User: A tryptophan on a helix, next to an arginine, marks this site on a bacterial DUF2750 domain-containing protein. How does my nanobody meet it?

Target: MGISSAHATAFYSEVAASKVIWTIRDAAGFPAPKSTSSGRAIPFWSSESRATLVVKNVSAYFGFKIVAISLDEFFARWIPGLENDGLLAGLNWSGERATGYDVLPGDLSRNLEAACHR

Starting nanobody: QVQLVESGGGLVQPGGSLRLSCAASGFTFPDFIMTWVRQAPGKGPEWIADILPDGSAYRDDSTKGRFTISRDNAKNTLYLQMTSLKPEDTALYYCTADKSGKFFGFRDFAYRGPGTQVTVSS

In silico complex, binder last:
């Protein structure tokens, strides 16, 4: 299992426990950089510390603010919004360029629901 | 013509409170996502909070205990209630407007007001 896959697996277990998801933004909005697959992805983290590491250490995200999203809000607004806009979700991006595993919102929703019912 | 006009800034002592207003005209205010942004001299713009048409709000985590965004759709007015003000809150505060449904990704905010100055000093 690669490092990106391990971070994605940790995302589900950590969110199931905390019921909170973190993302980042600046004055212009939420970043949606190009994914290695086709399309763009908005990053999400399963802990505040993971997001903090990125905004403190990755120059592309210096000055970005961290936004906490309750799991209920994530299902009610963010999953449908990502689907409607044709966006992927990045899970626990890490490293010098803040990259990682990107998933379809529908798959993310199903995996989170499964993790919460274990 | 779209207009956003901020008011309510001024000089206030540390620990004080201010309520900022952003009066909007020229668009269907209830349909828009409204945002407060601030900019201190020599710094880039800093997001404070969004409020969506349905009243849902997202706030900068570092200030959410002190700043509250709200809107009055009947008066086409956006508010920012600021409490426990600190010298580092000194900045030009302005509102922006973005149409509902463009919440994700980097958005090109179509409309911005000229701002109201908040100065926190003893």

Model: With each chain numbered sequentially, that is target Trp78, touched by the binder's CDR2 and CDR3 loops. Nearby, binder Asp50 pairs with target Arg25, and binder Glu46 and Asp60 with target Lys65. All structures here are predicted, and the binding outcomes are computed from them, not measured. Each mutant is built on and compared with the baseline, the best design so far.

User: What do D50R and F104L do to the binder?

Model: Asp50 in CDR2 forms that salt bridge to target Arg25, while Phe104 in CDR3 rests against target Ile42, Trp78 and Gly81. Predicted binding is much weaker, and no reliable pose emerges. Arg50 may repel the target's arginine, and leucine offers less surface, but their effects cannot be separated.

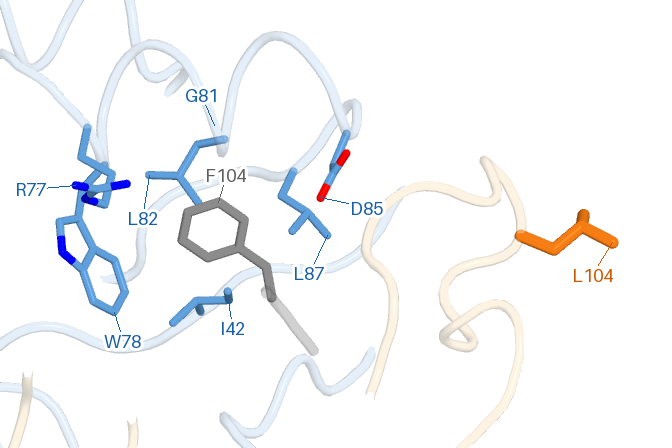
F104L laid onto the starting pose, with the old side chain gray, the new one orange and target residues, including Ile42, Trp78 and Gly81, blue. Only one of the repeated predictions is pictured each time, with dashes for its possible hydrogen bonds; the text counts only contacts that most of the models share.

User: What about S56V with A57I, in CDR2?

Model: Ser56 hydrogen-bonds to target Arg77, and Ala57 has no lasting contact. This mutant is a better predicted binder and becomes the baseline. Val56 lies against target Arg77, while Ile57 stays uninvolved. Valine may suit the arginine's hydrocarbon stem, though either edit could be responsible.

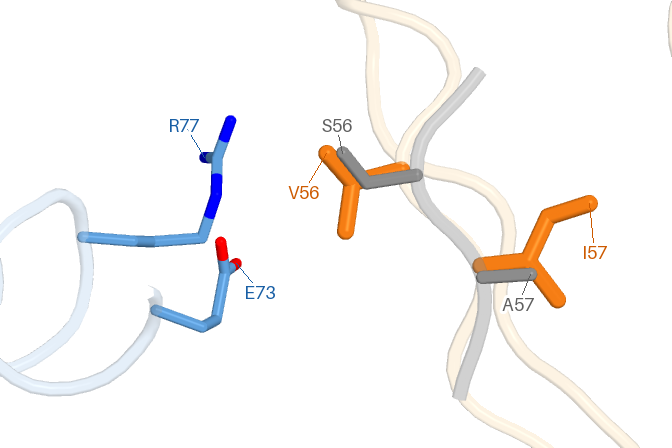
S56V and A57I, with target Glu73 and Arg77.

User: And L52S, in the same loop?

Model: Leu52 leans on target Arg77. The edit is expected to hurt. Ser52 only grazes that arginine, which binder Phe103 now contacts. Serine is probably too small to replace the lost packing.

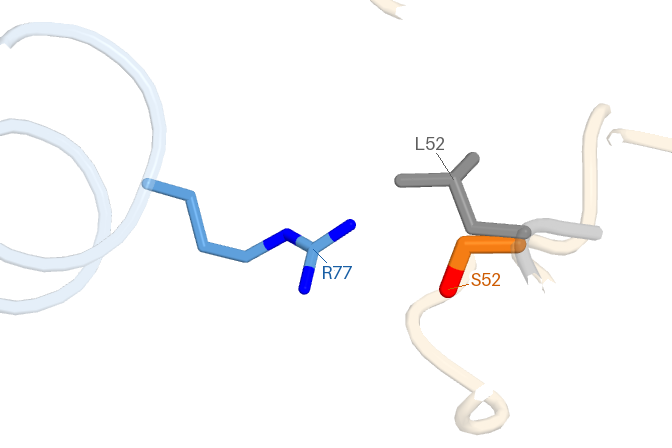
L52S beside target Arg77.

User: How do K102D and F104D fare in CDR3?

Model: Lys102 brushes target Asp85, and in this baseline Phe104 sits against target Arg77 and Trp78. The predicted effect is negative. Asp102 brings a like charge near target Asp85, and Asp104 makes only glancing contacts. Repulsion and lost aromatic packing could both contribute.

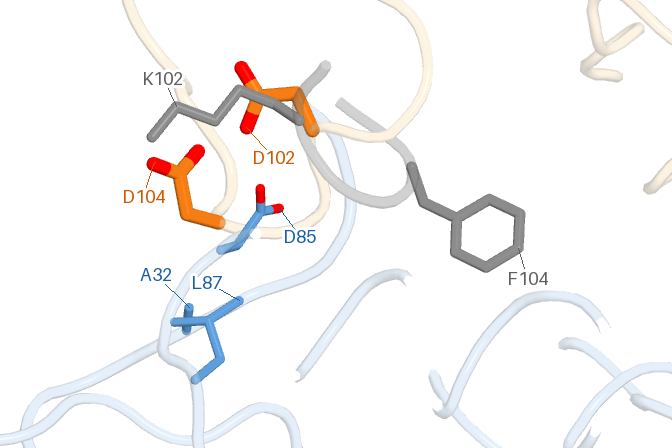
K102D and F104D near target Ala32, Asp85 and Leu87, with the old binder laid onto the new pose.

User: What happens with L52Y?

Model: This again replaces the leucine against target Arg77. Predicted binding is stronger, so Tyr52 joins the baseline. It only skims target Phe30 and Arg77, but binder Phe103 gains packing on that arginine, and binder Phe104 gains contact with target Leu82 and a backbone hydrogen bond to target Asp85. The larger side chain may act indirectly, by settling CDR3.

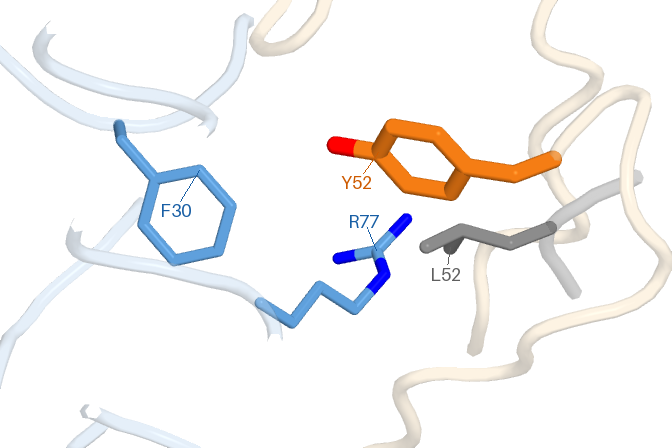
L52Y, with target Phe30 and Arg77.

User: And K102R with F103P?

Model: Lys102 now rests on target Asp85. Phe103 covers target Arg77 and Gly81, and its backbone hydrogen-bonds to the same aspartate. The pair is predicted to impair binding. Arg102 forms a salt bridge with target Asp85 and Pro103 meets target Trp78 and Gly81, but the backbone bonds from binder positions 103 and 104 disappear. Proline, rigid and lacking an amide hydrogen, is a plausible cause.

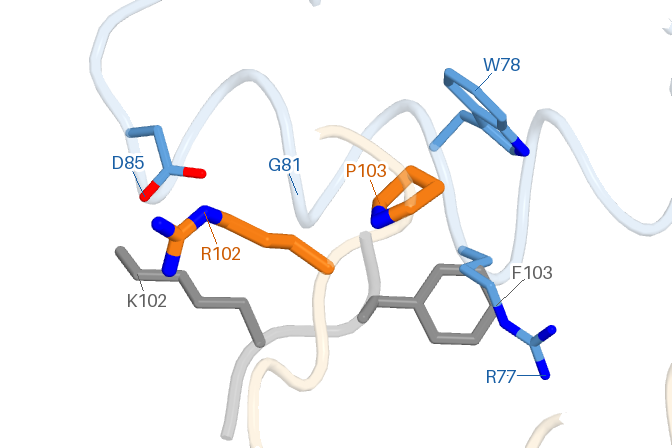
K102R and F103P near target Arg77, Trp78, Gly81 and Asp85, with the old binder laid onto the new pose.

User: What comes of D54K and F106D?

Model: Asp54 in CDR2 hardly reaches target Arg77 in this baseline, and Phe106 in CDR3 lies on target Ala32 and Leu87. The mutant is a far better predicted binder, and both edits carry forward. Neither new residue holds a steady contact, so the contacts do not explain the gain or show which edit supplies it.

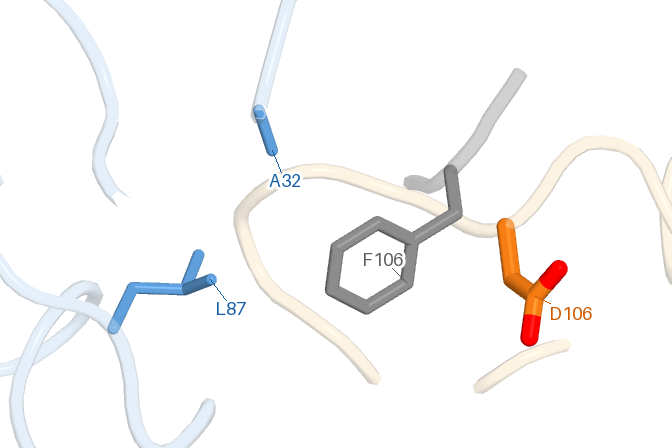
F106D, with target Ala32 and Leu87.

User: How does F104H compare?

Model: Phe104 now nestles among target Phe30, Ile42, Trp78, Gly81, Leu82, Asp85 and Leu87, with its backbone bonded to the aspartate. Predicted binding is much weaker. His104 touches this pocket only lightly, and the pose moves. A smaller, more polar ring seems a poor match for these mostly hydrophobic walls.

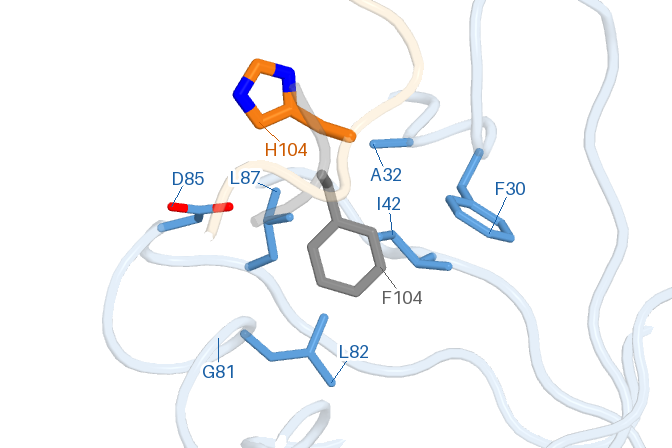
F104H among target residues including Phe30, Ile42, Leu82 and Leu87.

User: What about P30S with F103M?

Model: Binder Pro30 in CDR1 has no stable contact. Phe103 spans target Arg77, Trp78 and Gly81, with its backbone bond to target Asp85. The predicted effect is strongly negative. Met103 keeps all those contacts and Ser30 adds none, leaving the drop unexplained. Ring shape or CDR1 stiffness might matter.

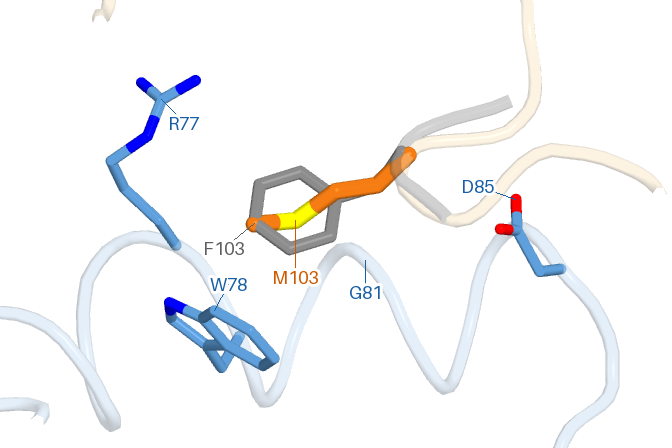
F103M, with target Arg77, Trp78, Gly81 and Asp85.

User: And F103D alone?

Model: It removes the same ring from target Arg77, Trp78 and Gly81, and is expected to hurt greatly. Asp103 retains the glycine contact and the backbone bond, but puts its charge near target Asp85, while binder Phe104 loses target Leu87. Lost packing, compounded by repulsion, is the likely reason.

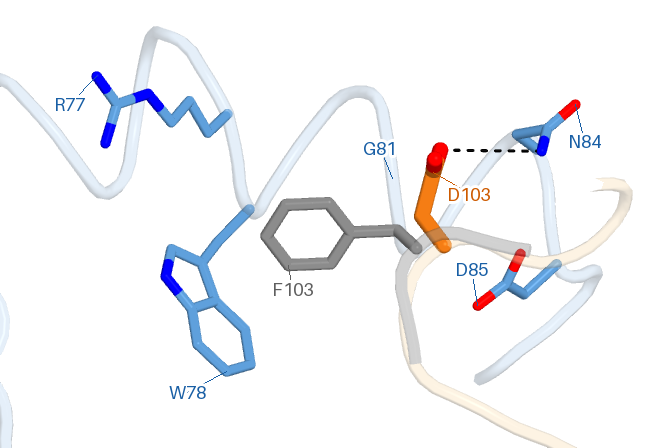
F103D, with target Arg77, Trp78, Gly81, Asn84 and Asp85.

User: What does F104K do?

Model: Phe104 fills the pocket lined by target Phe30, Ile42 and Leu87. The lysine mutant is a much poorer predicted binder, with no dependable pose. Burying a charge there is presumably costly, even with target Asp85 nearby.

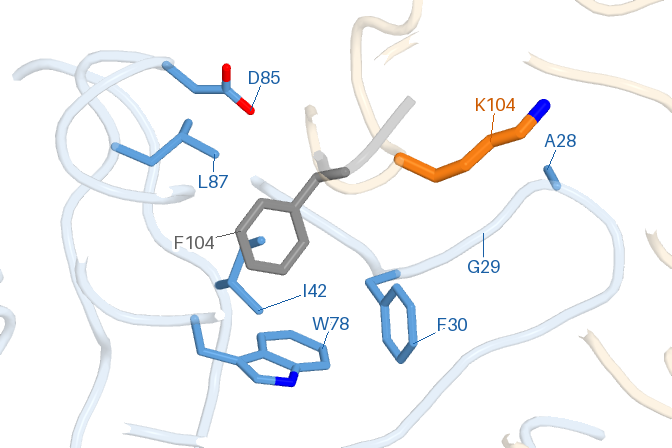
F104K, with target residues including Phe30, Ile42, Trp78 and Asp85.

User: Suppose K102S comes with F103V?

Model: Lys102 contacts target Asp85, and Phe103 lies along the helix at target Trp78. Together the edits are predicted to impair binding severely. Ser102 hydrogen-bonds to the aspartate, but Val103 holds no contact, the pose changes, and binder Phe104 loses target Phe30 and its backbone bond. Valine may be too short to reach the helix, though the serine could share the blame.

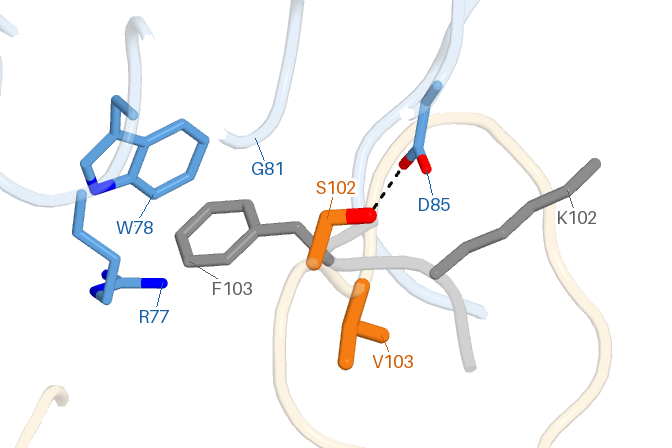
K102S and F103V, with target Arg77, Trp78, Gly81 and Asp85.

User: How about I33V and K102R?

Model: Ile33 in CDR1 makes no persistent contact, while Lys102 lies against target Asp85. Predicted binding is far weaker. Arg102 only brushes the aspartate, and the binder shifts, its Arg107 reaching target Gly29 and its Phe104 losing the backbone bond. Either edit might alter how CDR3 sits.

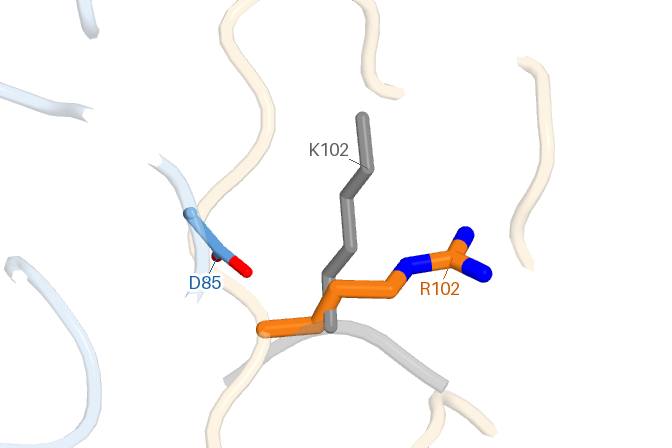
K102R beside target Asp85.

User: And F32Y with F103P?

Model: Binder Phe32 in CDR1 has no regular partner, whereas Phe103 covers target Arg77, Trp78 and Gly81. The predicted effect is large and negative. Tyr32 stays uninvolved, Pro103 merely grazes target Phe30 and Arg77, and the CDR2 contacts rearrange. Losing the ring and amide hydrogen at 103 probably matters, although proline is not tested alone.

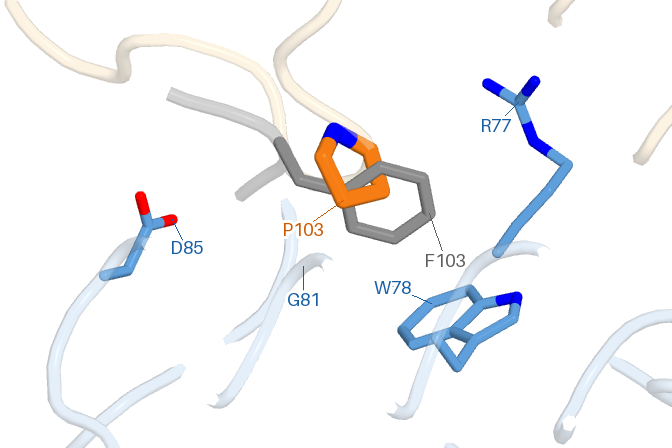
F103P, with target Arg77, Trp78, Gly81 and Asp85.

User: What follows from Y58N and F104K?

Model: Tyr58 in CDR2 both packs against and hydrogen-bonds to target Glu73 and Trp78, and Phe104 occupies the pocket. This is a far poorer predicted binder that cannot be placed with confidence. F104K does that alone, so the cost of Y58N is unknown.

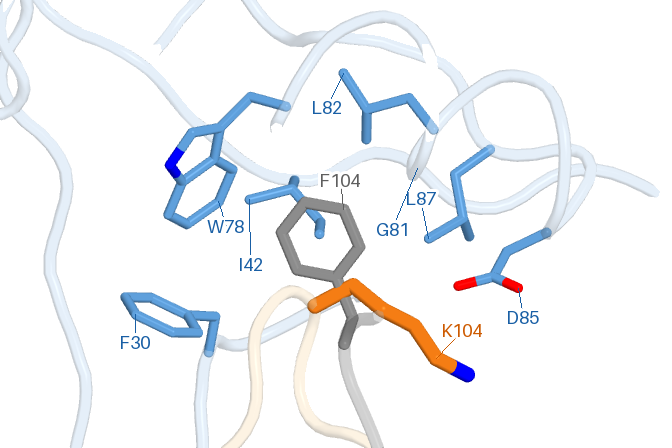
F104K, with target residues including Phe30, Ile42, Trp78 and Leu82.

User: What about Y52V with F104N?

Model: Tyr52 lightly touches target Phe30, part of the pocket around binder Phe104. The edits are expected to hurt badly. In a shifted pose, Val52 meets target Arg77, Asn104 only skims the pocket, and binder Tyr58 loses its packing on target Trp78. Asparagine is probably too small and polar, and removing Tyr52 may add to the loss.

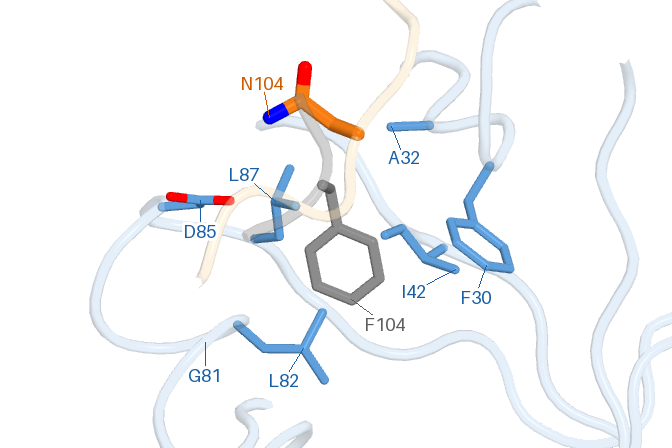
F104N among target residues including Phe30, Ile42, Leu82 and Leu87.

User: What does K102R do by itself?

Model: It replaces the lysine resting on target Asp85. Predicted binding is much weaker, and Arg102 scarcely reaches the aspartate. The charge is unchanged, so lysine's slimmer tip may simply fit better. This edit could account for the result with I33V, and may have contributed when paired with F103P.

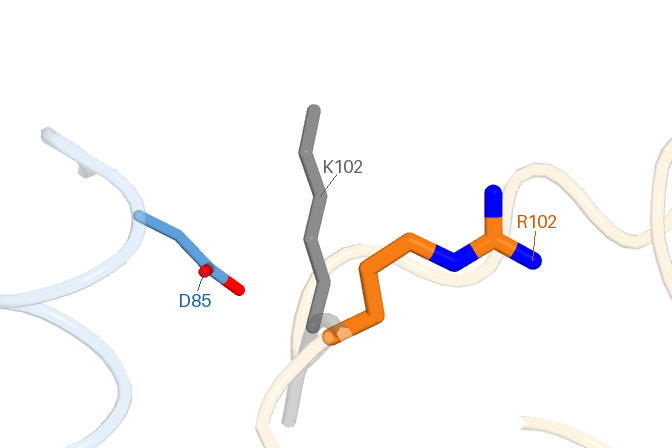
K102R, with target Asp85.

User: And F103I?

Model: Phe103 lies across target Arg77, Trp78 and Gly81. The edit is predicted to impair binding sharply. Ile103 keeps only the glycine contact and the backbone bond to target Asp85, and binder Phe104 loses target Leu87. Hydrophobicity alone appears insufficient, since a branched side chain lacks the ring's reach and flat face.

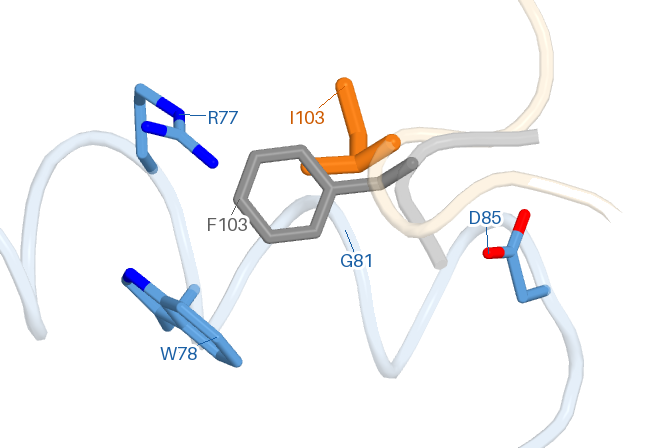
F103I, with target Arg77, Trp78, Gly81 and Asp85.

User: Which design ranks highest overall?

Model: The one carrying L52Y, D54K, S56V, A57I and F106D, whose predicted binding is much stronger than the starting design's, with a confidently modelled interface.

Its sequence: QVQLVESGGGLVQPGGSLRLSCAASGFTFPDFIMTWVRQAPGKGPEWIADIYPKGVIYRDDSTKGRFTISRDNAKNTLYLQMTSLKPEDTALYYCTADKSGKFFGDRDFAYRGPGTQVTVSS

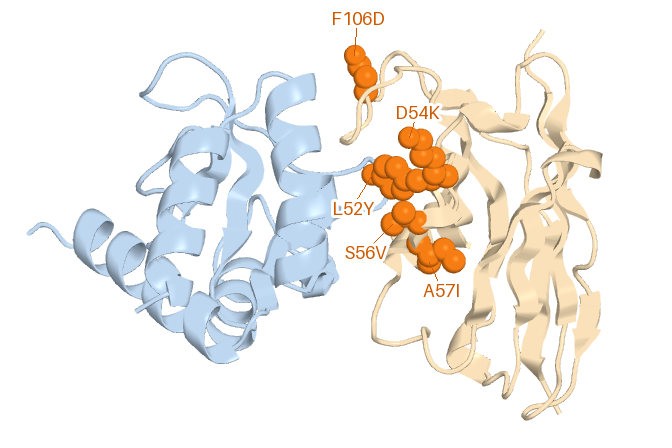
The whole final complex, with the target pale blue, the binder pale orange and side chains that differ from the start as orange spheres.

User: What does this target want from a binder?

Model: The predictions favor two adjacent phenylalanines in CDR3: Phe104 in the hydrophobic pocket of target Phe30, Ile42, Trp78, Leu82 and Leu87, and Phe103 along the helix at target Arg77, Trp78 and Gly81. Both backbones hydrogen-bond to target Asp85, where binder Lys102 is preferred to arginine.

In CDR2 they favor tyrosine over leucine or serine at 52. Binder Val56 with Ile57, and Lys54 with Asp106, are supported only as pairs. Binder Tyr58 bonds to target Glu73 and Trp78, and binder Asp50 to target Arg25. From the framework, Glu46 and Asp60 pair with target Lys65, Trp47 covers target Arg25, Lys65 and Val67, and Val37 and Pro45 meet target Ala27. No single edit tests these supporting contacts.

The predictions argue against polar or charged side chains at binder position 104, giving up the ring at 103 and, less certainly, placing like charges beside target Arg25 or Asp85.